# Side-chain changes in a nanobody against a Streptomyces tetratricopeptide repeat protein

A helical surface that mixes alanines and leucines with charged residues poses a chemical problem: a binder must cover the nonpolar groups without stripping water from charges that it cannot pair. The target here, a tetratricopeptide repeat protein from Streptomyces, presents such a surface. All structures and binding outcomes described are computed predictions, not measurements.

Target sequence, possibly a single domain: MFTELLGDAVRVLGPDNPDTLDVRHELARWRGRAGDAAGAAAAFAELVLDRIRVQGPDHPHTLLSRHNLALWTGEAGDAPGAAAAFAELVVDRRRVLGPEHPDTVKSARALAHWREQPGPHSHTVQ

Starting nanobody: DVQLQESGGGLVQAGGSLRLSCAASGSTSSPFFMGWWRQAPGKEREFVARITGSGRTVLADSVKGRFTISIDSAENTLALQMNRLKPEDTAVYYCFAFRAIFYWGQGTQVTVSS

A model of the two together, with the target as the first chain:
Amino acid sequence: MFTELLGDAVRVLGPDNPDTLDVRHELARWRGRAGDAAGAAAAFAELVLDRIRVQGPDHPHTLLSRHNLALWTGEAGDAPGAAAAFAELVVDRRRVLGPEHPDTVKSARALAHWREQPGPHSHTVQ
Amino acid sequence: DVQLQESGGGLVQAGGSLRLSCAASGSTSSPFFMGWWRQAPGKEREFVARITGSGRTVLADSVKGRFTISIDSAENTLALQMNRLKPEDTAVYYCFAFRAIFYWGQGTQVTVSS
């Protein structure tokens, strides 16, 4: 399915073609939805590095992949890492897209969510 | 926090070689990637190379065949072997580590004279 499509996209279009990068994005997202949050985070981390190199740090698709990296970092149990990543992303999305852009608002909401979550091995002191 | 410290930069004639090192310390989780970016005067930062913990590497086309990236796990250091250096390789070289956000070193100057 997406794995076979990725192989075809790399062969026909090349590894750096925007359509190839989009297929990698969807494959990583499906990996997370299938229950492999850590694997999704790793795949999105590599995709983010490639999108920064190929499309630039401010490209909307780069920012989208960073959003998903932060999401799956948190879903993998690293709430402090997710919060740190969303905090940086909100700053960059405000600069690139503006403070009222829907994607900026979405990342700001995600930041608030992950700041409220306990990190790995944390517990409430009561 | 991860702290990254580069070393090995300097002045070298075109055609020469340098080996950069990056020592990592701190209390963070293992990064997915470590690598190098560089910035020449008046230019934007440019990707050079990265490596995973499993040893899989990616190099920029401009340095393929000339540069090699490696990790010495015993020394917990990242290395960049730079051969057949050209004047256009002149830049500040930054070590990075990446998991969910970037951690950057302070940079080391490489100057290649013609």

Residues are numbered sequentially along each chain, not by an antibody convention. Every change is made in the binder, and each variant is compared with the baseline, the best design up to that point. Changes are carried forward only when a variant becomes the baseline.

## F96N+R99M

In CDR3, F96 rests against target L49, while R99 grazes target A45 and L69. The F96N+R99M form is predicted to grip the target far less tightly. Neither new residue holds a steady contact. Some contacts appear elsewhere, but the framework loses packing on target I52 and R53, and binder R50 loses its salt bridge to target E46. A polar amide is probably a poor cover for leucine, although the two changes cannot be separated.

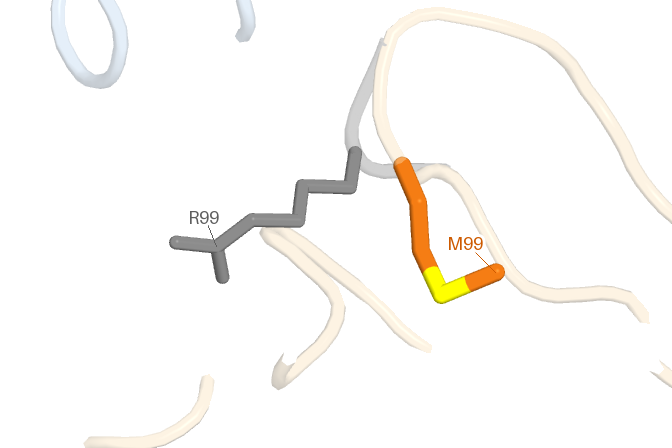
R99M, with no target residue near enough to draw; close-ups show old side chains in gray, new ones in orange and target residues in blue. Here and below, any dashes link polar atoms that lie close in one sampled model; the text goes by what most predictions agree on, which may be fewer bonds.

## R50K+F102W

R50 in CDR2 forms salt bridges with target E46 and D50, touches L49 and lies near the like-charged R53. F102 in CDR3 covers target L49 and I52. Once R50K+F102W is adopted, the binder is expected to bind far more loosely. No reliable pose emerges. Lysine may not span the acids as arginine's broad guanidinium does, and tryptophan may be too bulky.

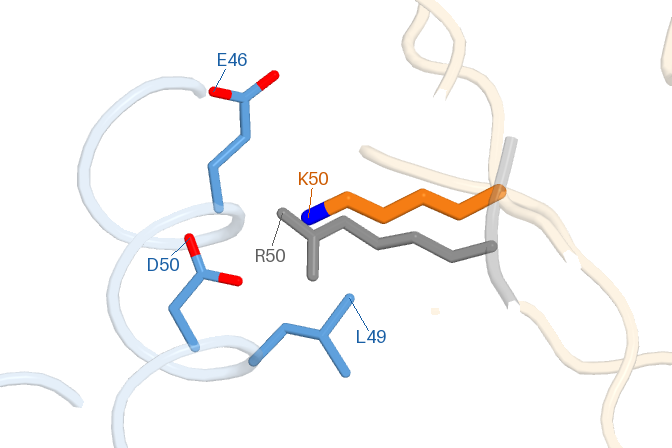
R50K beside target E46, L49 and D50.

## F32N+R56F

F32 in CDR1 lies across target A41, A42 and A45, and R56 in CDR2 pairs with target E46. With F32N+R56F in place, the modelled engagement is far worse than the baseline's. The binder cannot be placed with confidence, plausibly because it gives up nonpolar cover and a charge pair together.

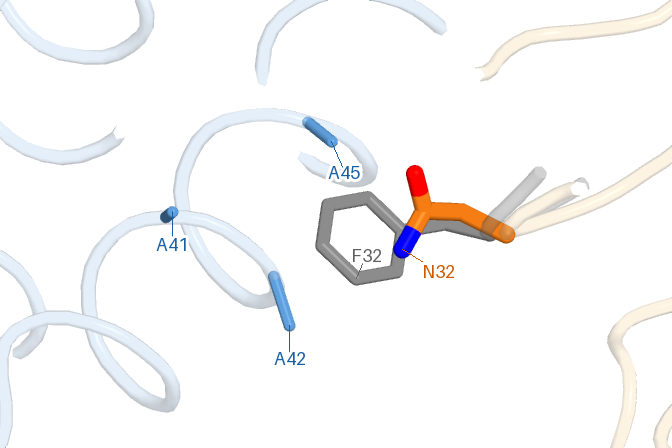
F32N laid onto the baseline pose, with target A41, A42 and A45.

## R50P+R56K

Both CDR2 arginines pair with target E46, and R50 also reaches target D50. If R50P+R56K is introduced, binding is predicted to weaken greatly. Neither replacement keeps a steady contact, and binder F32 leaves the target alanines, although binder F47 and T52 gain some packing. Proline has no charge to offer the acids and may also distort the backbone.

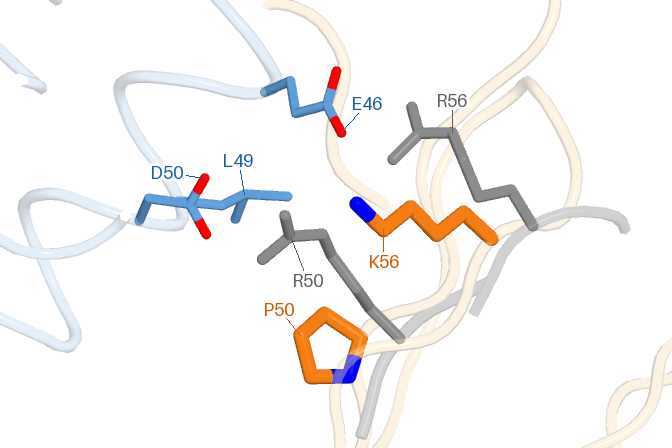
R50P+R56K with target E46, L49 and D50.

## R56H+F98Y

R56 bridges to target E46, while F98 in CDR3 sits among target A45, V48, L49 and L69. The computed affinity conferred by R56H+F98Y falls far short of the baseline's, and the bound arrangement is uncertain. Histidine, being mostly neutral, probably weakens the charge pair, and tyrosine brings a hydroxyl into nonpolar surroundings.

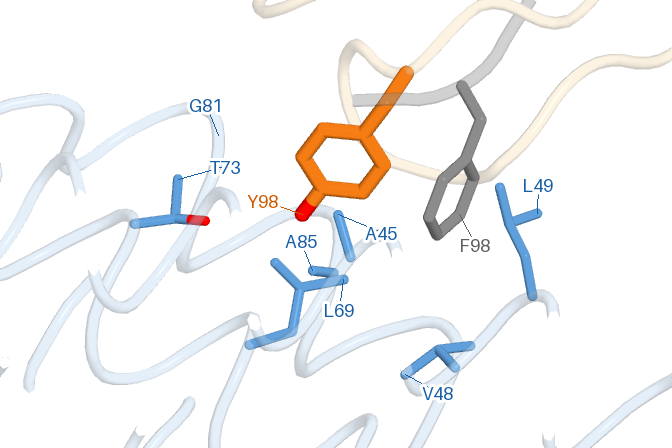
F98Y among target A45, V48, L49, L69, T73, G81 and A85.

## R56D+F96W

Here the changes fall on R56, a partner of target E46, and F96, which touches target L49. With R56D+F96W, the binder is expected to bind much less tightly. There is no dependable pose to inspect, but aspartate would likely repel the glutamate, and the larger indole may crowd the leucine.

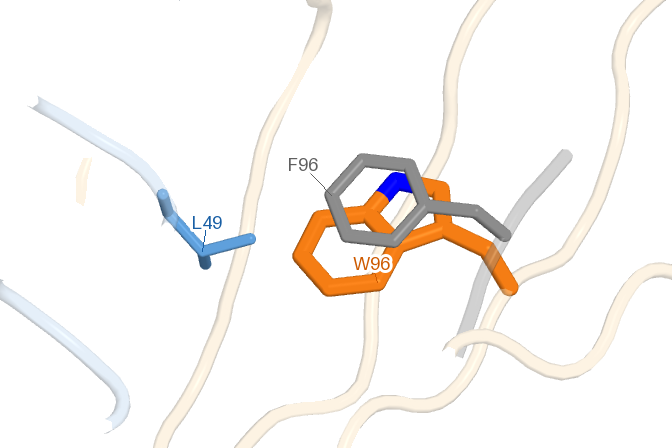
F96W beside target L49.

## R99F+A100V

R99 only brushes target A45 and L69, and its CDR3 neighbour A100 meets target T73. The R99F+A100V form is predicted to hold the target far more weakly. No convincing complex forms, and the modest original contacts do not explain so large a loss. An altered loop shape is one possibility.

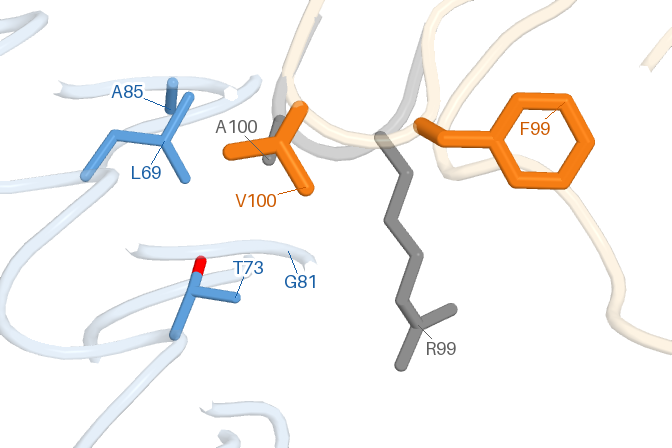
R99F+A100V with target L69, T73, G81 and A85.

## R50K+I101V

R50 pairs with target E46 and D50, while I101 in CDR3 lies against target A84, A85 and E88. Once these changes are made, modelled binding is far looser, with no well-defined pose. Both substitutions look conservative, but a second large loss involving R50K suggests that positive charge alone is insufficient there. The shorter valine may contribute as well.

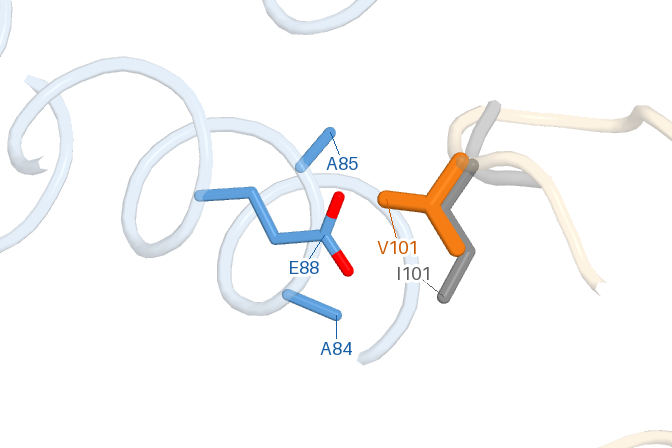
I101V beside target A84, A85 and E88.

## A100T+F102M

A100 touches target T73, and F102 spans target L49 and I52. With A100T+F102M in place, the target is predicted to be engaged better, and this variant becomes the baseline. T100 reaches target L69 as well as T73, while M102 retains packing on L49 alone. Threonine may fill a little spare room while suiting a partly polar neighbourhood, but neither change can be credited separately.

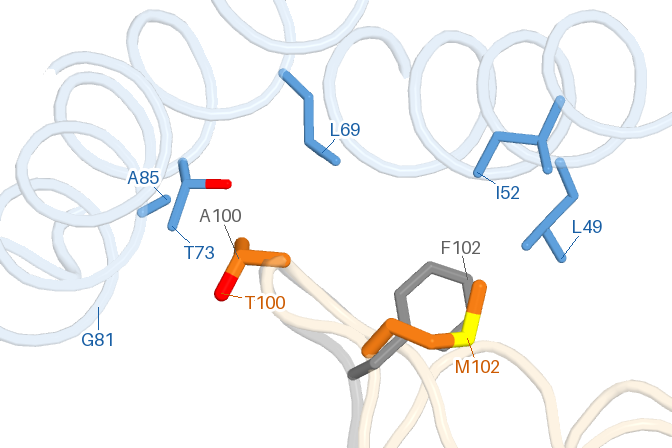
A100T+F102M with target L49, I52, L69, T73, G81 and A85.

## F98I+I101V

F98 occupies the patch formed by target A45, V48, L49 and L69, and I101 contacts target A84, A85 and E88. If F98I+I101V is introduced, binding is expected to weaken sharply. The binder's position becomes unreliable. Both side chains stay hydrophobic but shrink, so lost volume and a poorer fit are likely causes.

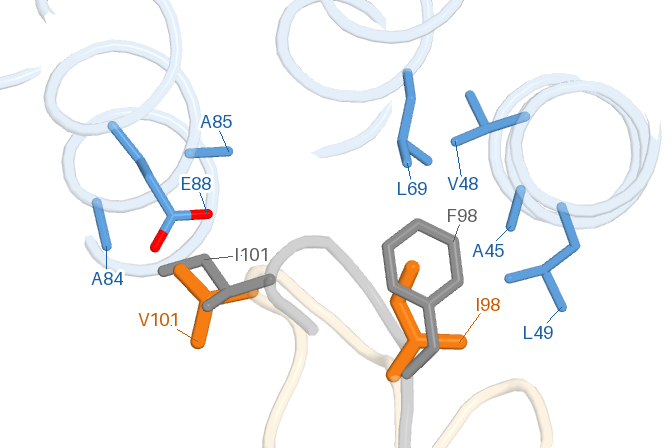
F98I+I101V laid onto the baseline pose, with target A45, V48, L49, L69, A84, A85 and E88.

## S29A+T100S

S29 in CDR1 makes only glancing contact with target D78, whereas T100 sits against target L69 and T73. The predicted affinity of S29A+T100S trails that of the baseline. A29 has no steady contact, and S100 trades packing for a hydrogen bond to the backbone of target G81. That bond may not repay the loss of threonine's methyl group, though S29A could also matter.

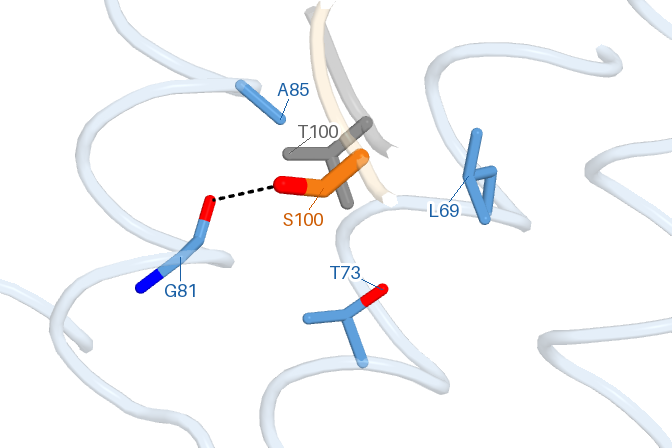
T100S with target L69, T73, G81 and A85.

## R50M+T100Q

R50 holds target E46 and D50, and T100 adjoins target L69 and T73. With R50M+T100Q, the binder is expected to bind far less tightly. No trustworthy placement results. Methionine cannot form the salt bridges, and glutamine may be too long for the space that threonine occupies.

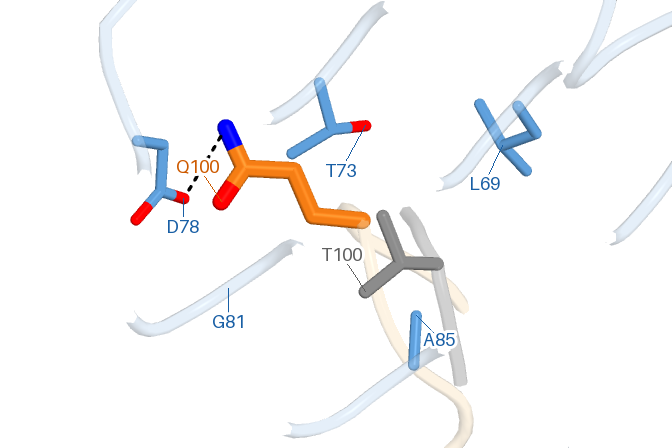
T100Q with target L69, T73, D78, G81 and A85.

## S29G+F98Y

S29 lies just within reach of target D78, and F98 covers target A45, V48, L49 and L69. The S29G+F98Y form is predicted to grip less tightly. G29 makes no steady contact, while Y98 keeps all of phenylalanine's partners, so the contacts offer little explanation. Burying a hydroxyl or loosening CDR1 with glycine could each carry a cost.

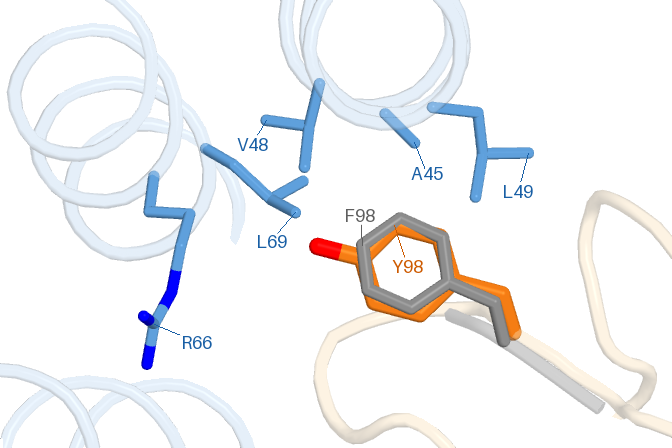
F98Y among target A45, V48, L49, R66 and L69.

## T100M+I101Y

T100 meets target L69 and T73, and I101 meets target A84, A85 and E88. Once T100M+I101Y is adopted, computed binding is much looser. The complex has no settled geometry, perhaps because two enlarged neighbours overfill the space between CDR3 and the target helices.

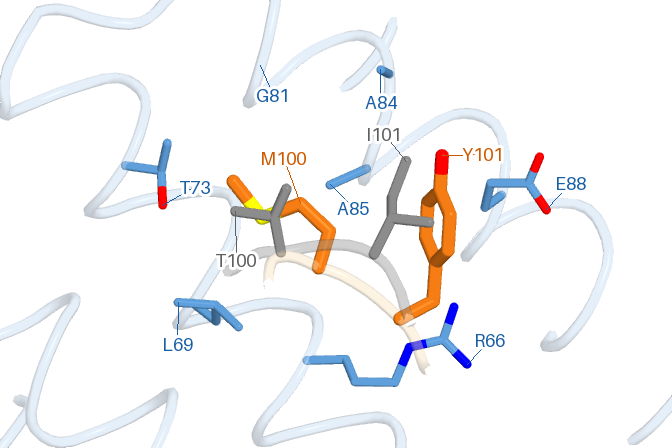
T100M+I101Y with target R66, L69, T73, G81, A84, A85 and E88.

## F33S+T52N

F33 in CDR1 lies over target A45, E46 and L49, while T52 in CDR2 has no steady contact. With F33S+T52N in place, predicted engagement is better than the baseline's, and both changes are carried forward. S33 hydrogen-bonds to target E46, and N52 settles against the same glutamate. Binder R50 regains packing on target L49 and binder R99 forms a salt bridge with target D78, although F32 leaves the target alanines. Polar neighbours probably suit the carboxylate better than an aromatic ring does, but the gain belongs to the pair of changes.

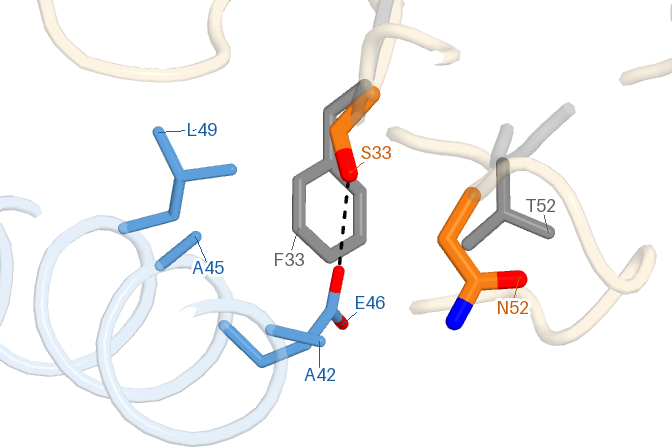
F33S+T52N with target A42, A45, E46 and L49.

## R99K+M102F

R99 now pairs with target D78, and M102 only skims target L49 and I52. If R99K+M102F is introduced, binding is predicted to stay about the same, so the baseline is retained. K99 preserves the salt bridge, and F102 restores packing on target L49 and I52. Binder T100 gains a hydrogen bond to the backbone of target G81, while binder W37 loses contact with target R53. These differences appear to balance.

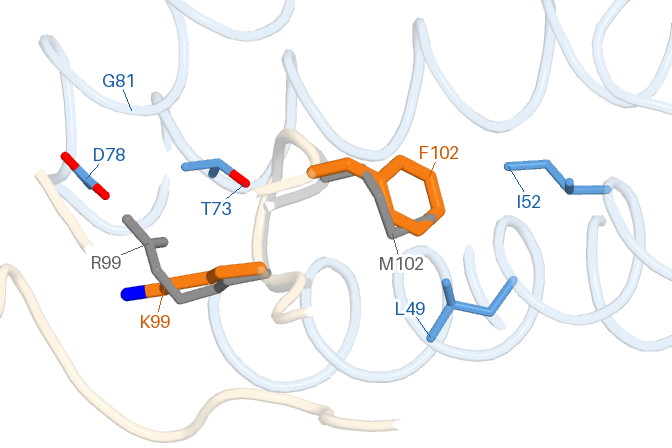
R99K+M102F with target L49, I52, T73, D78 and G81.

## The design with F33S+T52N+A100T+F102M

The best design overall carries these four changes. It is predicted to bind far better than the starting nanobody, and its interface is modelled with confidence.

Final sequence: DVQLQESGGGLVQAGGSLRLSCAASGSTSSPFSMGWWRQAPGKEREFVARINGSGRTVLADSVKGRFTISIDSAENTLALQMNRLKPEDTAVYYCFAFRTIMYWGQGTQVTVSS

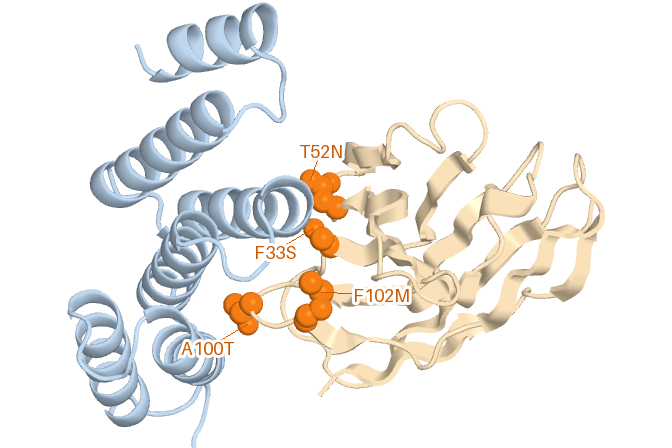
The whole final complex, with the target pale blue, the binder pale orange and the side chains that differ from the start as orange spheres.

The predictions favor a binder that covers the target's nonpolar patch and gives its acids polar partners. Binder F96 and F98 supply the cover around target L49, with F98 extending to A45, V48 and L69, while framework W37 and F47 rest on the helix bearing target I52 and R53. Arginine is favored at binder position 50, opposite target E46 and D50, with small polar residues at binder positions 33 and 52. In CDR3, the preferred combination has a positive residue at 99 facing target D78, a compact threonine at 100 against target T73, and isoleucine at 101 against target E88. Position 102 appears to accept methionine or phenylalanine.

The predictions disfavor replacing binder R50, F96, F98 or I101, even conservatively, and placing long side chains at position 100. Every variant that replaces binder R56 also fares poorly, although its salt bridge is absent from the final interface. Because all changes come in pairs, each preference for a single position remains an inference.